A minibinder against a Lachnospiraceae XRE family regulator

A tryptophan on one of the target's helices is the most distinctive residue of this site, which also includes leucines, phenylalanines and several polar and charged side chains. The target is an XRE family transcriptional regulator from Lachnospiraceae, possibly just one domain of it, and the binder is a helical protein of 68 residues. All structures were modelled, and every effect on binding is an estimate that no experiment has checked.

Target sequence: MTKSNLFYLTNEELNLFKYPNLMAEVRETTYSICTIADHMGLSKPYRKEDDVETWNKLIGNSELLCGEAFGLSRLFGVSLEYLLNEKLKTVDGKPAAYWRWLDAHEEQRQELERLKEIRKIECELREKPYLLEFMKVAVTLNNEQIDTLVNELEKRKASGAV

Starting binder: MSEYERRLRNLREALREYLRRNPDVSLEEVADDADDIIREHGFDDPSEVRPFVFIVAALERIRRKRRR

Computed backbone of the complex, before any changes:
Amino acid sequence: MTKSNLFYLTNEELNLFKYPNLMAEVRETTYSICTIADHMGLSKPYRKEDDVETWNKLIGNSELLCGEAFGLSRLFGVSLEYLLNEKLKTVDGKPAAYWRWLDAHEEQRQELERLKEIRKIECELREKPYLLEFMKVAVTLNNEQIDTLVNELEKRKASGAV
Amino acid sequence: MSEYERRLRNLREALREYLRRNPDVSLEEVADDADDIIREHGFDDPSEVRPFVFIVAALERIRRKRRR
């Protein structure tokens, strides 16, 4: 749930900027301003003045050059046409950027859950020495062989013949 | 509402008052002048909220222009 300190921007406020979709991407991103500036070609020894230059371009106080906009389109993985559109694109009342970044975070969350499950199995392996010896054999099997073995074990388990 | 969100809200209102008193201030000047205001609202490192400051300043400038 934690967002950048830009989370108070409404759709109405986003539409006040010259490039509302760009600002929506900036609101949602976890990229640092240094990363953004670097992809705009503004990378130099970082100073407060360089930060202001980047922000002036993003908010529309200074001209956003074609090369800078192209760099941002590559960074955010969106089209230049979308990024420079002067009207906020929304889906179900929320900016398109909201949905795109939500999907990215959901994928990361799902991967974390998968890794937790793997670690849980690893802990079981350490506590059951015979299971480790079984796994040493199992890793040499192909998927079809493993599937066959799993089905046979489940069949035996269901019948109580283990 | 979190304490962080409360501090940001209070910071926004303080920044709006500062910008009201200084209608011609540039973003460069805001970057220099706002650090004390930021620290007064519990943000030990102003760089963590400086983007928020720039956004508040930008919106206030845009709204002022539209009132003309």

At the start, the binder's third helix made most of the contacts, running from target Asn5 past Trp55 to Leu16. Its first helix met target Asn5 and Tyr8, and its second lay against Val52. Each mutant was built on and compared with the template, meaning the best design up to that point. All swaps were in the binder.

Mutant 1. Arg12Phe and Phe54Met were made together. Binder Arg12 had grazed target Tyr8, while Phe54 had rested on target Val52 and Trp55. Predicted affinity fell steeply. No reliable bound arrangement emerged, so there were no new contacts to read. A flexible methionine may have been a poor substitute for a flat ring beside the tryptophan, but the swap at 12 could also have been responsible.

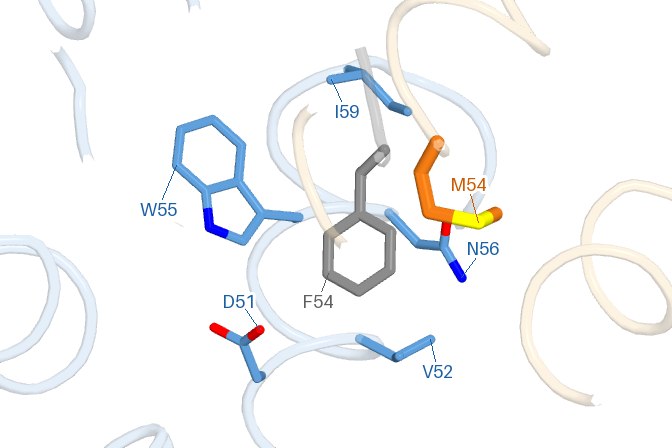
Phe54Met near target Val52 and Trp55, with the old side chain in gray, the new one in orange and target residues in blue. These views use one predicted model apiece and draw its polar contacts as dashes; a bond that most other predictions lack is treated as absent in the text.

Mutant 2. Ala31Val was paired with Arg66Ala. Binder Ala31 had only brushed target Val52, and Arg66 had lain against target Leu16. The mutant was predicted to bind more weakly. Neither new side chain kept a consistent contact, although binder Arg50 settled against target Lys48. Arginine's long hydrocarbon stem can cover a leucine that alanine cannot reach, which may account for part of the loss.

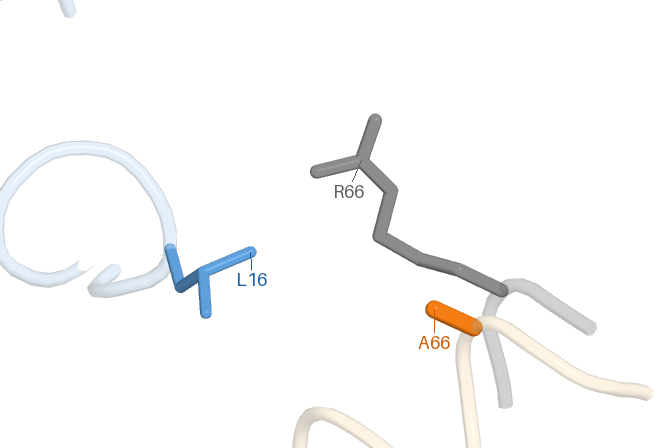
Arg66Ala beside target Leu16.

Mutant 3. Phe54Val and Ala58Gly replaced neighbouring residues on the third helix, which had touched target Val52 and Trp55, and target Ile59, respectively. By the model, this design was far less likely to bind, and its placement on the target was uncertain. Both collapses so far had involved removing the ring at 54, suggesting that it mattered, though neither tested that swap alone.

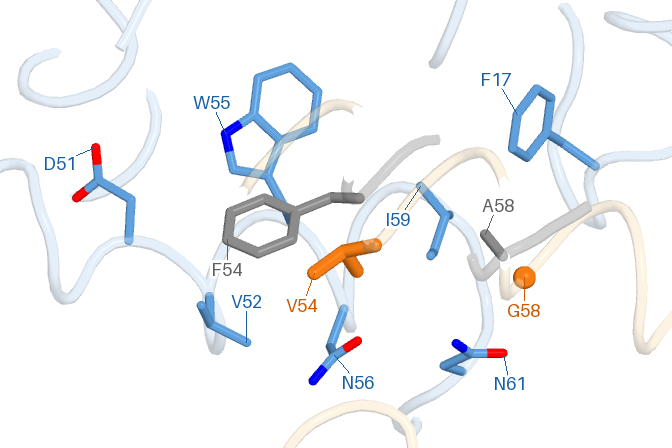
Phe54Val and Ala58Gly among target Phe17, Val52, Trp55 and Ile59.

Mutant 4. Pro51His came with Ile55Val. Binder Pro51 had leaned on target Trp55, and Ile55 had nestled among target Leu9, Phe17 and Trp55. The modelled interface deteriorated. His51 reached target Asn5 and Leu6 as well as Trp55, Val55 exchanged target Phe17 for Leu6, and binder Tyr4 hydrogen-bonded to target Asn5. These contacts offered no clear explanation for the decline.

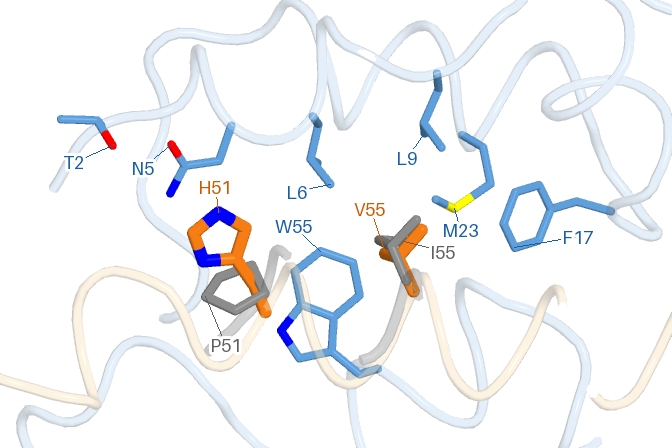
Pro51His and Ile55Val with target Asn5, Leu6, Leu9, Phe17 and Trp55.

Mutant 5. The swaps were Arg50His and Phe52Val. Binder Arg50 had made glancing contact with target Lys48 and Asp51, and Phe52 had covered target Asn5. Predicted affinity dropped. His50 just reached target Lys48, while Val52 left target Asn5 and merely skimmed Leu6. Losing the ring over the asparagine, or the positive charge near the aspartate, could each have contributed.

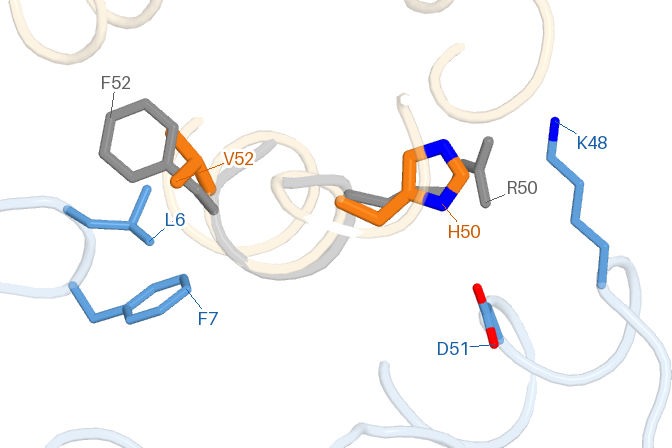
Arg50His and Phe52Val near target Leu6, Phe7, Lys48 and Asp51, with the old binder overlaid on the new pose.

Mutant 6. Ala31Gly and Ala58Gly each removed a methyl group, the first from the fringe of target Val52 and the second from against target Ile59. Weaker binding was predicted. Gly31 had no lasting contact and Gly58 hardly reached Ile59, though binder Val49 and Phe52 picked up target Leu6. Glycine tends to destabilize helices, and adding it to both may have outweighed that extra packing.

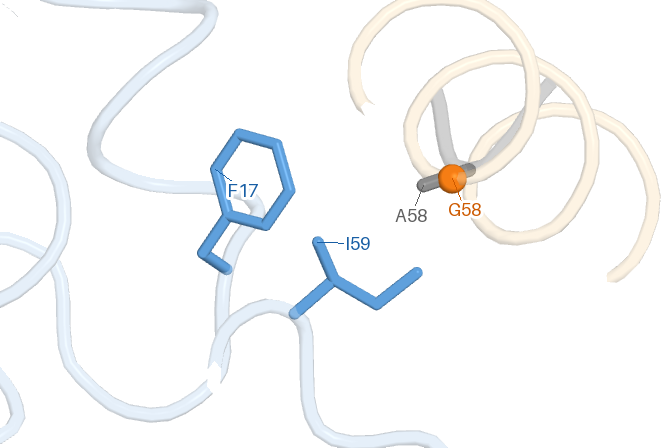
Ala58Gly near target Phe17 and Ile59.

Mutant 7. Phe54Tyr was combined with Ala58Gly. The binder's phenylalanine had sat on target Val52 and Trp55, and its alanine on target Ile59. This mutant was predicted to bind more tightly and became the template. Tyr54 stayed on Trp55 and hydrogen-bonded to target Asp50, while Gly58 lightly touched target Phe17 and Ile59. Binder Arg50 also formed a salt bridge with Asp50, and Leu27 reached Trp55. Tyrosine kept the ring while adding a polar tip, and glycine may have let the helix settle closer. Since Gly58 had also appeared in mutants 3 and 6, any benefit evidently depended on its context.

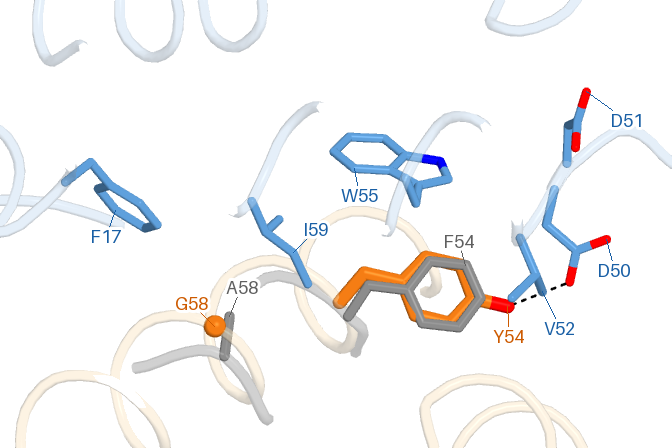
Phe54Tyr and Ala58Gly with target Phe17, Asp50, Trp55 and Ile59.

Mutant 8. Tyr54Phe restored the original ring, and Ile55Val shortened its neighbour. In the template, binder Tyr54 had engaged target Asp50 and Trp55, and Ile55 had touched target Leu9, Met23 and Trp55. Predicted affinity rose, making this the new template, with Gly58 retained. Phe54 returned to target Val52 and Trp55, and Val55 fitted among target Leu6, Leu9, Phe17 and Trp55. Binder Glu5 hydrogen-bonded to target Tyr8, and Glu48 and Phe52 met target Asn5, while Arg50's packing on target Asp50 and Leu8's on target Leu6 were lost. The tyrosine's hydrogen bond was therefore dispensable. Valine may have suited the hydrophobic patch better with glycine at 58, a companion it lacked in mutant 4.

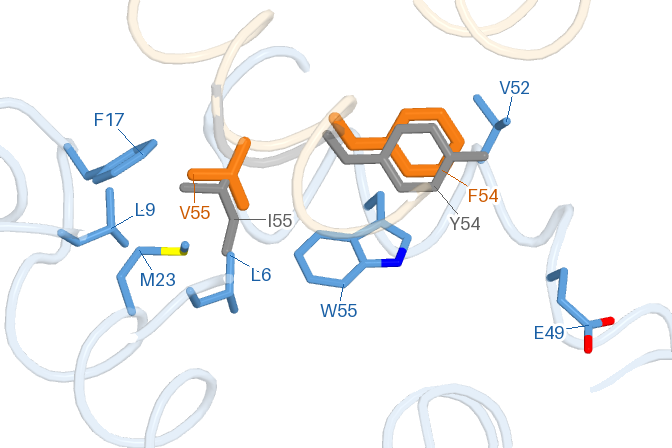
Tyr54Phe and Ile55Val with target Leu6, Leu9, Phe17, Val52 and Trp55.

Mutant 9. Glu5Arg was made alongside Ala31Gly. Binder Glu5 had packed against and hydrogen-bonded to target Tyr8, whereas Ala31 had been at the edge of target Val52. The modelled interface deteriorated sharply. Arg5 scarcely touched Tyr8 and Gly31 held no contact, despite a new salt bridge from binder Arg16 to target Glu13. The lost hydrogen bond and a further helical glycine were both plausible costs.

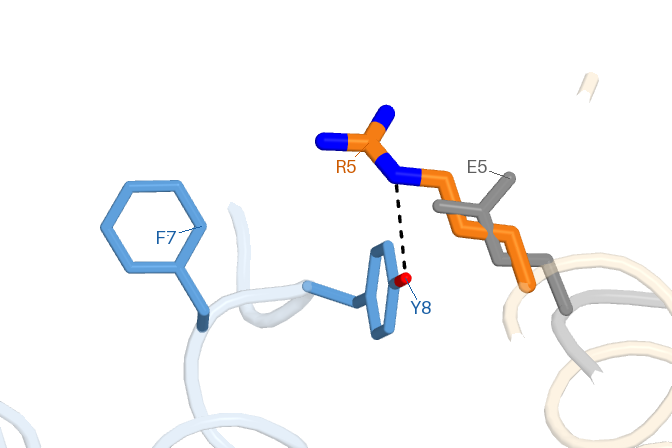
Glu5Arg beside target Phe7 and Tyr8.

Mutant 10. Ala31Arg and Glu48Gly altered a marginal neighbour of target Val52 and a residue whose backbone hydrogen-bonded to target Asn5. Predicted affinity was essentially unchanged, and the template stayed. Gly48 preserved the bond, as might be expected of one that needs no side chain. Arg31 lay on target Asp50 and Val52, and binder Arg50 and Phe54 also reached Asp50, but the added contact brought no net advantage.

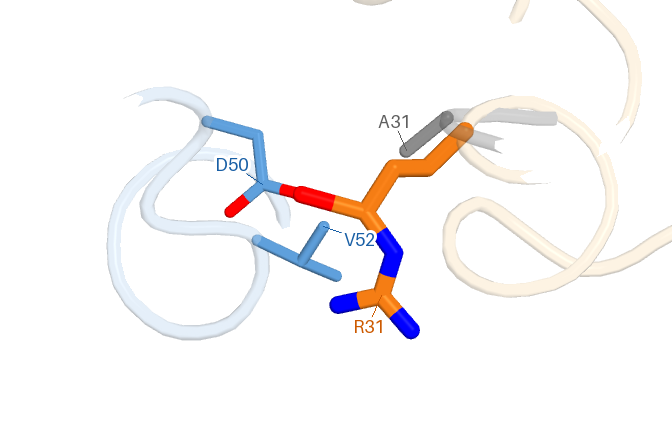
Ala31Arg with target Asp50 and Val52.

Mutant 11. Glu5Arg was tried with Arg12Met. Binder Glu5 had been hydrogen-bonded to target Tyr8, and Arg12 had formed a salt bridge with target Glu13. The model rated this design less likely to bind. Arg5 moved onto target Phe7, and Met12 found no regular partner. Both polar links were gone, and reversing the charge at 5, near target Lys3, may have added repulsion.

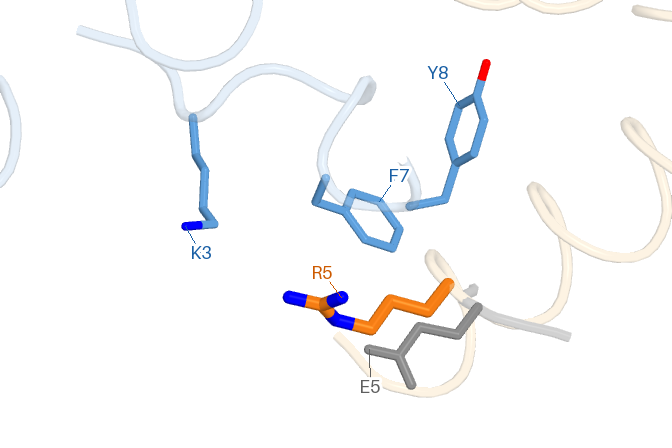
Glu5Arg near target Lys3, Phe7 and Tyr8.

Mutant 12. Arg61Gln was the sole swap, at a binder residue that had rested against target Asn61. Predicted affinity fell. The glutamine made only faint contact with that loop residue, so arginine's greater reach, and perhaps its charge, appeared useful here.

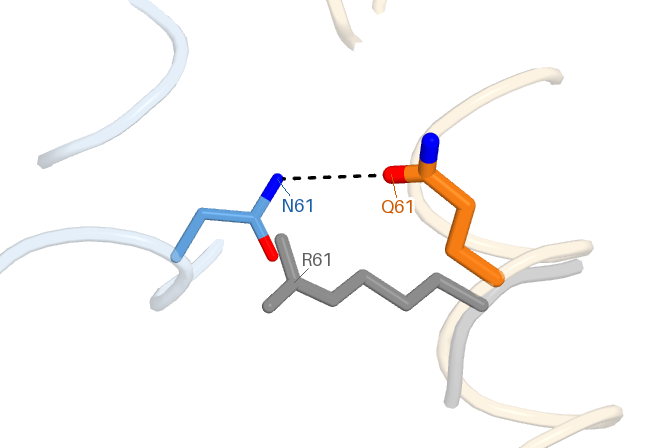
Arg61Gln beside target Asn61.

Mutant 13. Arg12Lys and Phe54Tyr changed the binder's salt-bridge partner for target Glu13 and its ring on target Val52 and Trp55. Binding was predicted to be about as strong as before, so neither swap was adopted. Lys12 kept the salt bridge and Tyr54 kept the packing, without the hydrogen bond seen in mutant 7. Preserving the charge and the ring seemed to be enough.

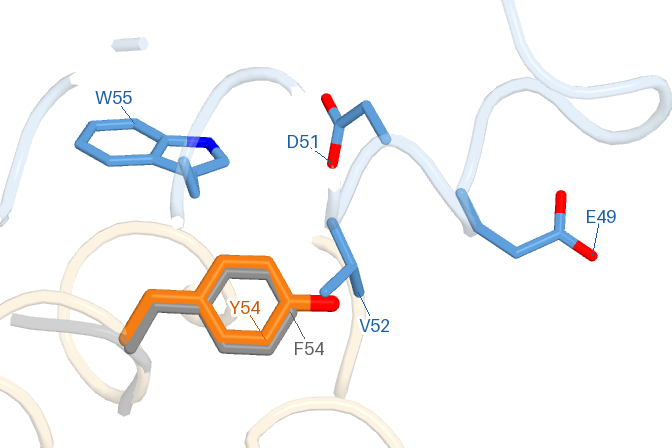
Phe54Tyr with target Val52 and Trp55.

Mutant 14. Pro51Asp alone replaced the binder proline that lay on target Trp55. The modelled interface improved, and this mutant became the template. Binder Asp51 still touched Trp55, and now also packed against and hydrogen-bonded to target Asn5. Binder Glu5 left target Tyr8 and joined Leu8 on target Phe7, Phe52 took up Tyr8, and Arg12 lost its bridge to target Glu13. A short hydrogen-bond acceptor probably suited the space between the asparagine and the tryptophan, where the bulkier histidine of mutant 4 had formed no such bond.

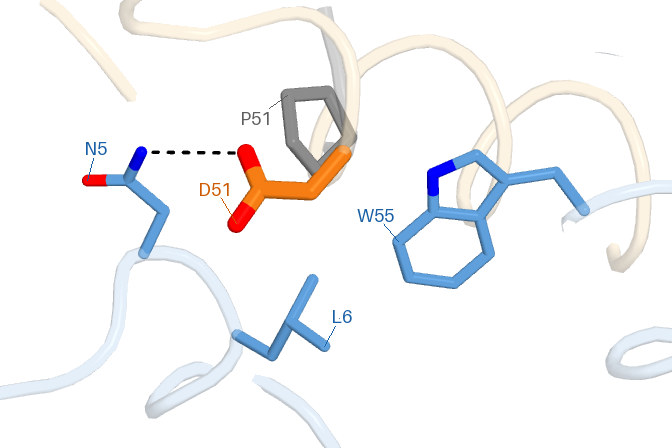
Pro51Asp with target Asn5, Leu6 and Trp55.

Mutant 15. Ser47Asp was joined by Arg64Tyr. Binder Ser47 had skirted target Lys48 and Glu49, and Arg64 had no settled contact. The pair was predicted to bind more weakly. Asp47 lay against target Lys48, and Tyr64 stayed clear of the target. Binder Asp51 switched its hydrogen bond from target Asn5 to Trp55 and came close to the target's own Asp51. Binder Tyr4 lost its bond to target Asn5 and Glu5 its bridge to target Lys3, though Arg12 regained target Glu13. Crowded negative charges and a looser hold on the N-terminal loop were possible causes.

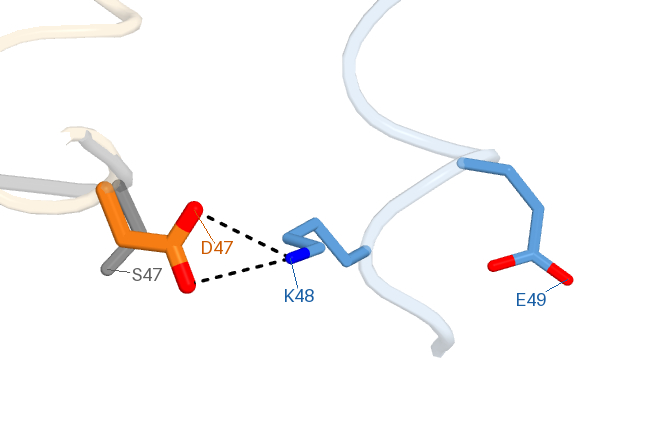
Ser47Asp near target Lys48 and Glu49.

Mutant 16. Phe54Tyr was paired with Arg63Lys. Binder Phe54 had packed on target Val52 and Trp55, and Arg63 had bridged to target Glu13. Predicted affinity declined. Both replacements kept those interactions, and Lys63 added target Leu16, so the local contacts did not explain the result. Elsewhere, binder Arg12 and Val55 gained target Glu13 and Met23, while Leu27, Asp51 and Phe52 lost links to target Ile59, Asn5 and Tyr8, respectively, hinting at a less favourable seating.

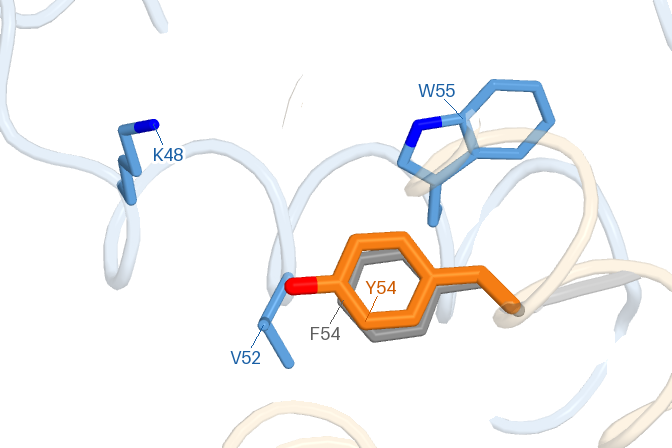
Phe54Tyr with target Lys48, Val52 and Trp55.

Mutant 17. Leu19Val changed a first-helix residue that had no consistent contact with the target. By the model, binding became less likely. Val19 also stayed off the target, yet binder Glu5 and Leu8 left target Phe7, and Glu5 lost target Lys3. New polar links from the binder to target Glu13, Trp55 and Asn56 did not compensate. Valine is smaller and a poorer helix former than leucine, so it may have disturbed the binder's own fold.

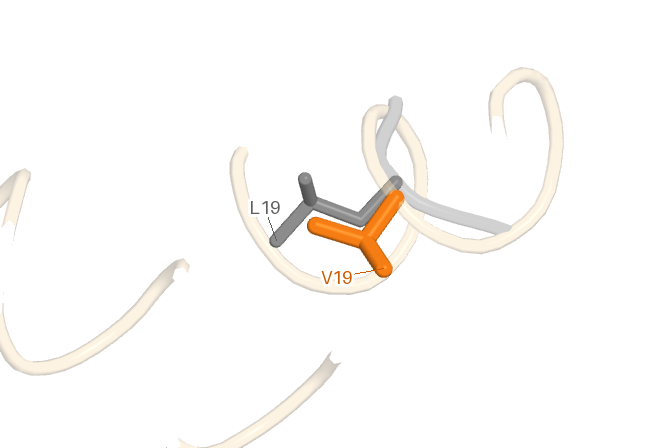
Leu19Val, with no target residue near enough to be drawn.

Mutant 14 was the best design overall. It differed from the start by Pro51Asp, Ile55Val and Ala58Gly, had a confidently modelled interface, and was predicted to bind far more tightly.

Final binder: MSEYERRLRNLREALREYLRRNPDVSLEEVADDADDIIREHGFDDPSEVRDFVFVVAGLERIRRKRRR

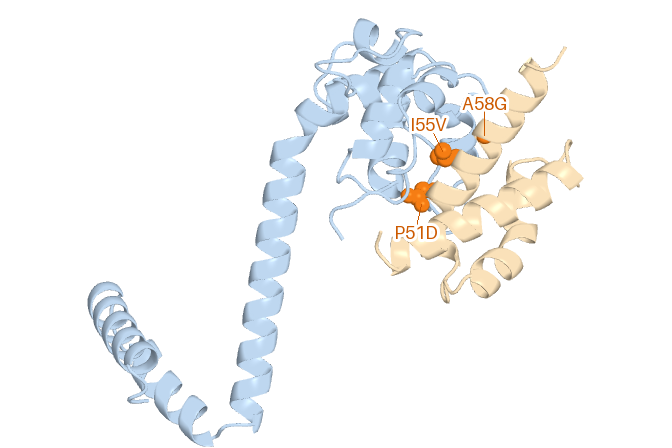
The final complex, with the target in pale blue, the binder in pale orange and the side chains that differ from the start as orange spheres.

For this target, the predictions favoured a helix laid across Trp55 and the nearby hydrophobic residues. On the binder, that meant an aromatic ring at 54 against target Val52 and Trp55, valine at 55 against target Leu6 and Leu9, and glycine at 58, the latter two supported only in combination with other swaps. Binder Leu27, Leu59 and Ile62 extended the hydrophobic contact but were never varied.

Around that core, the predictions favoured aspartate at binder position 51 and a ring at 52 to meet target Asn5, glutamate at 5 near target Lys3, and arginine at 61 to reach target Asn61. Binder Arg16 and Arg63 paired with target Glu13, and Arg66 covered target Leu16. The clearest swaps to avoid were Arg61Gln and Leu19Val, each unfavourable on its own. Paired swaps also argued against a non-aromatic residue at 54, arginine at 5, glycine at 31 and extra negative charge at 47.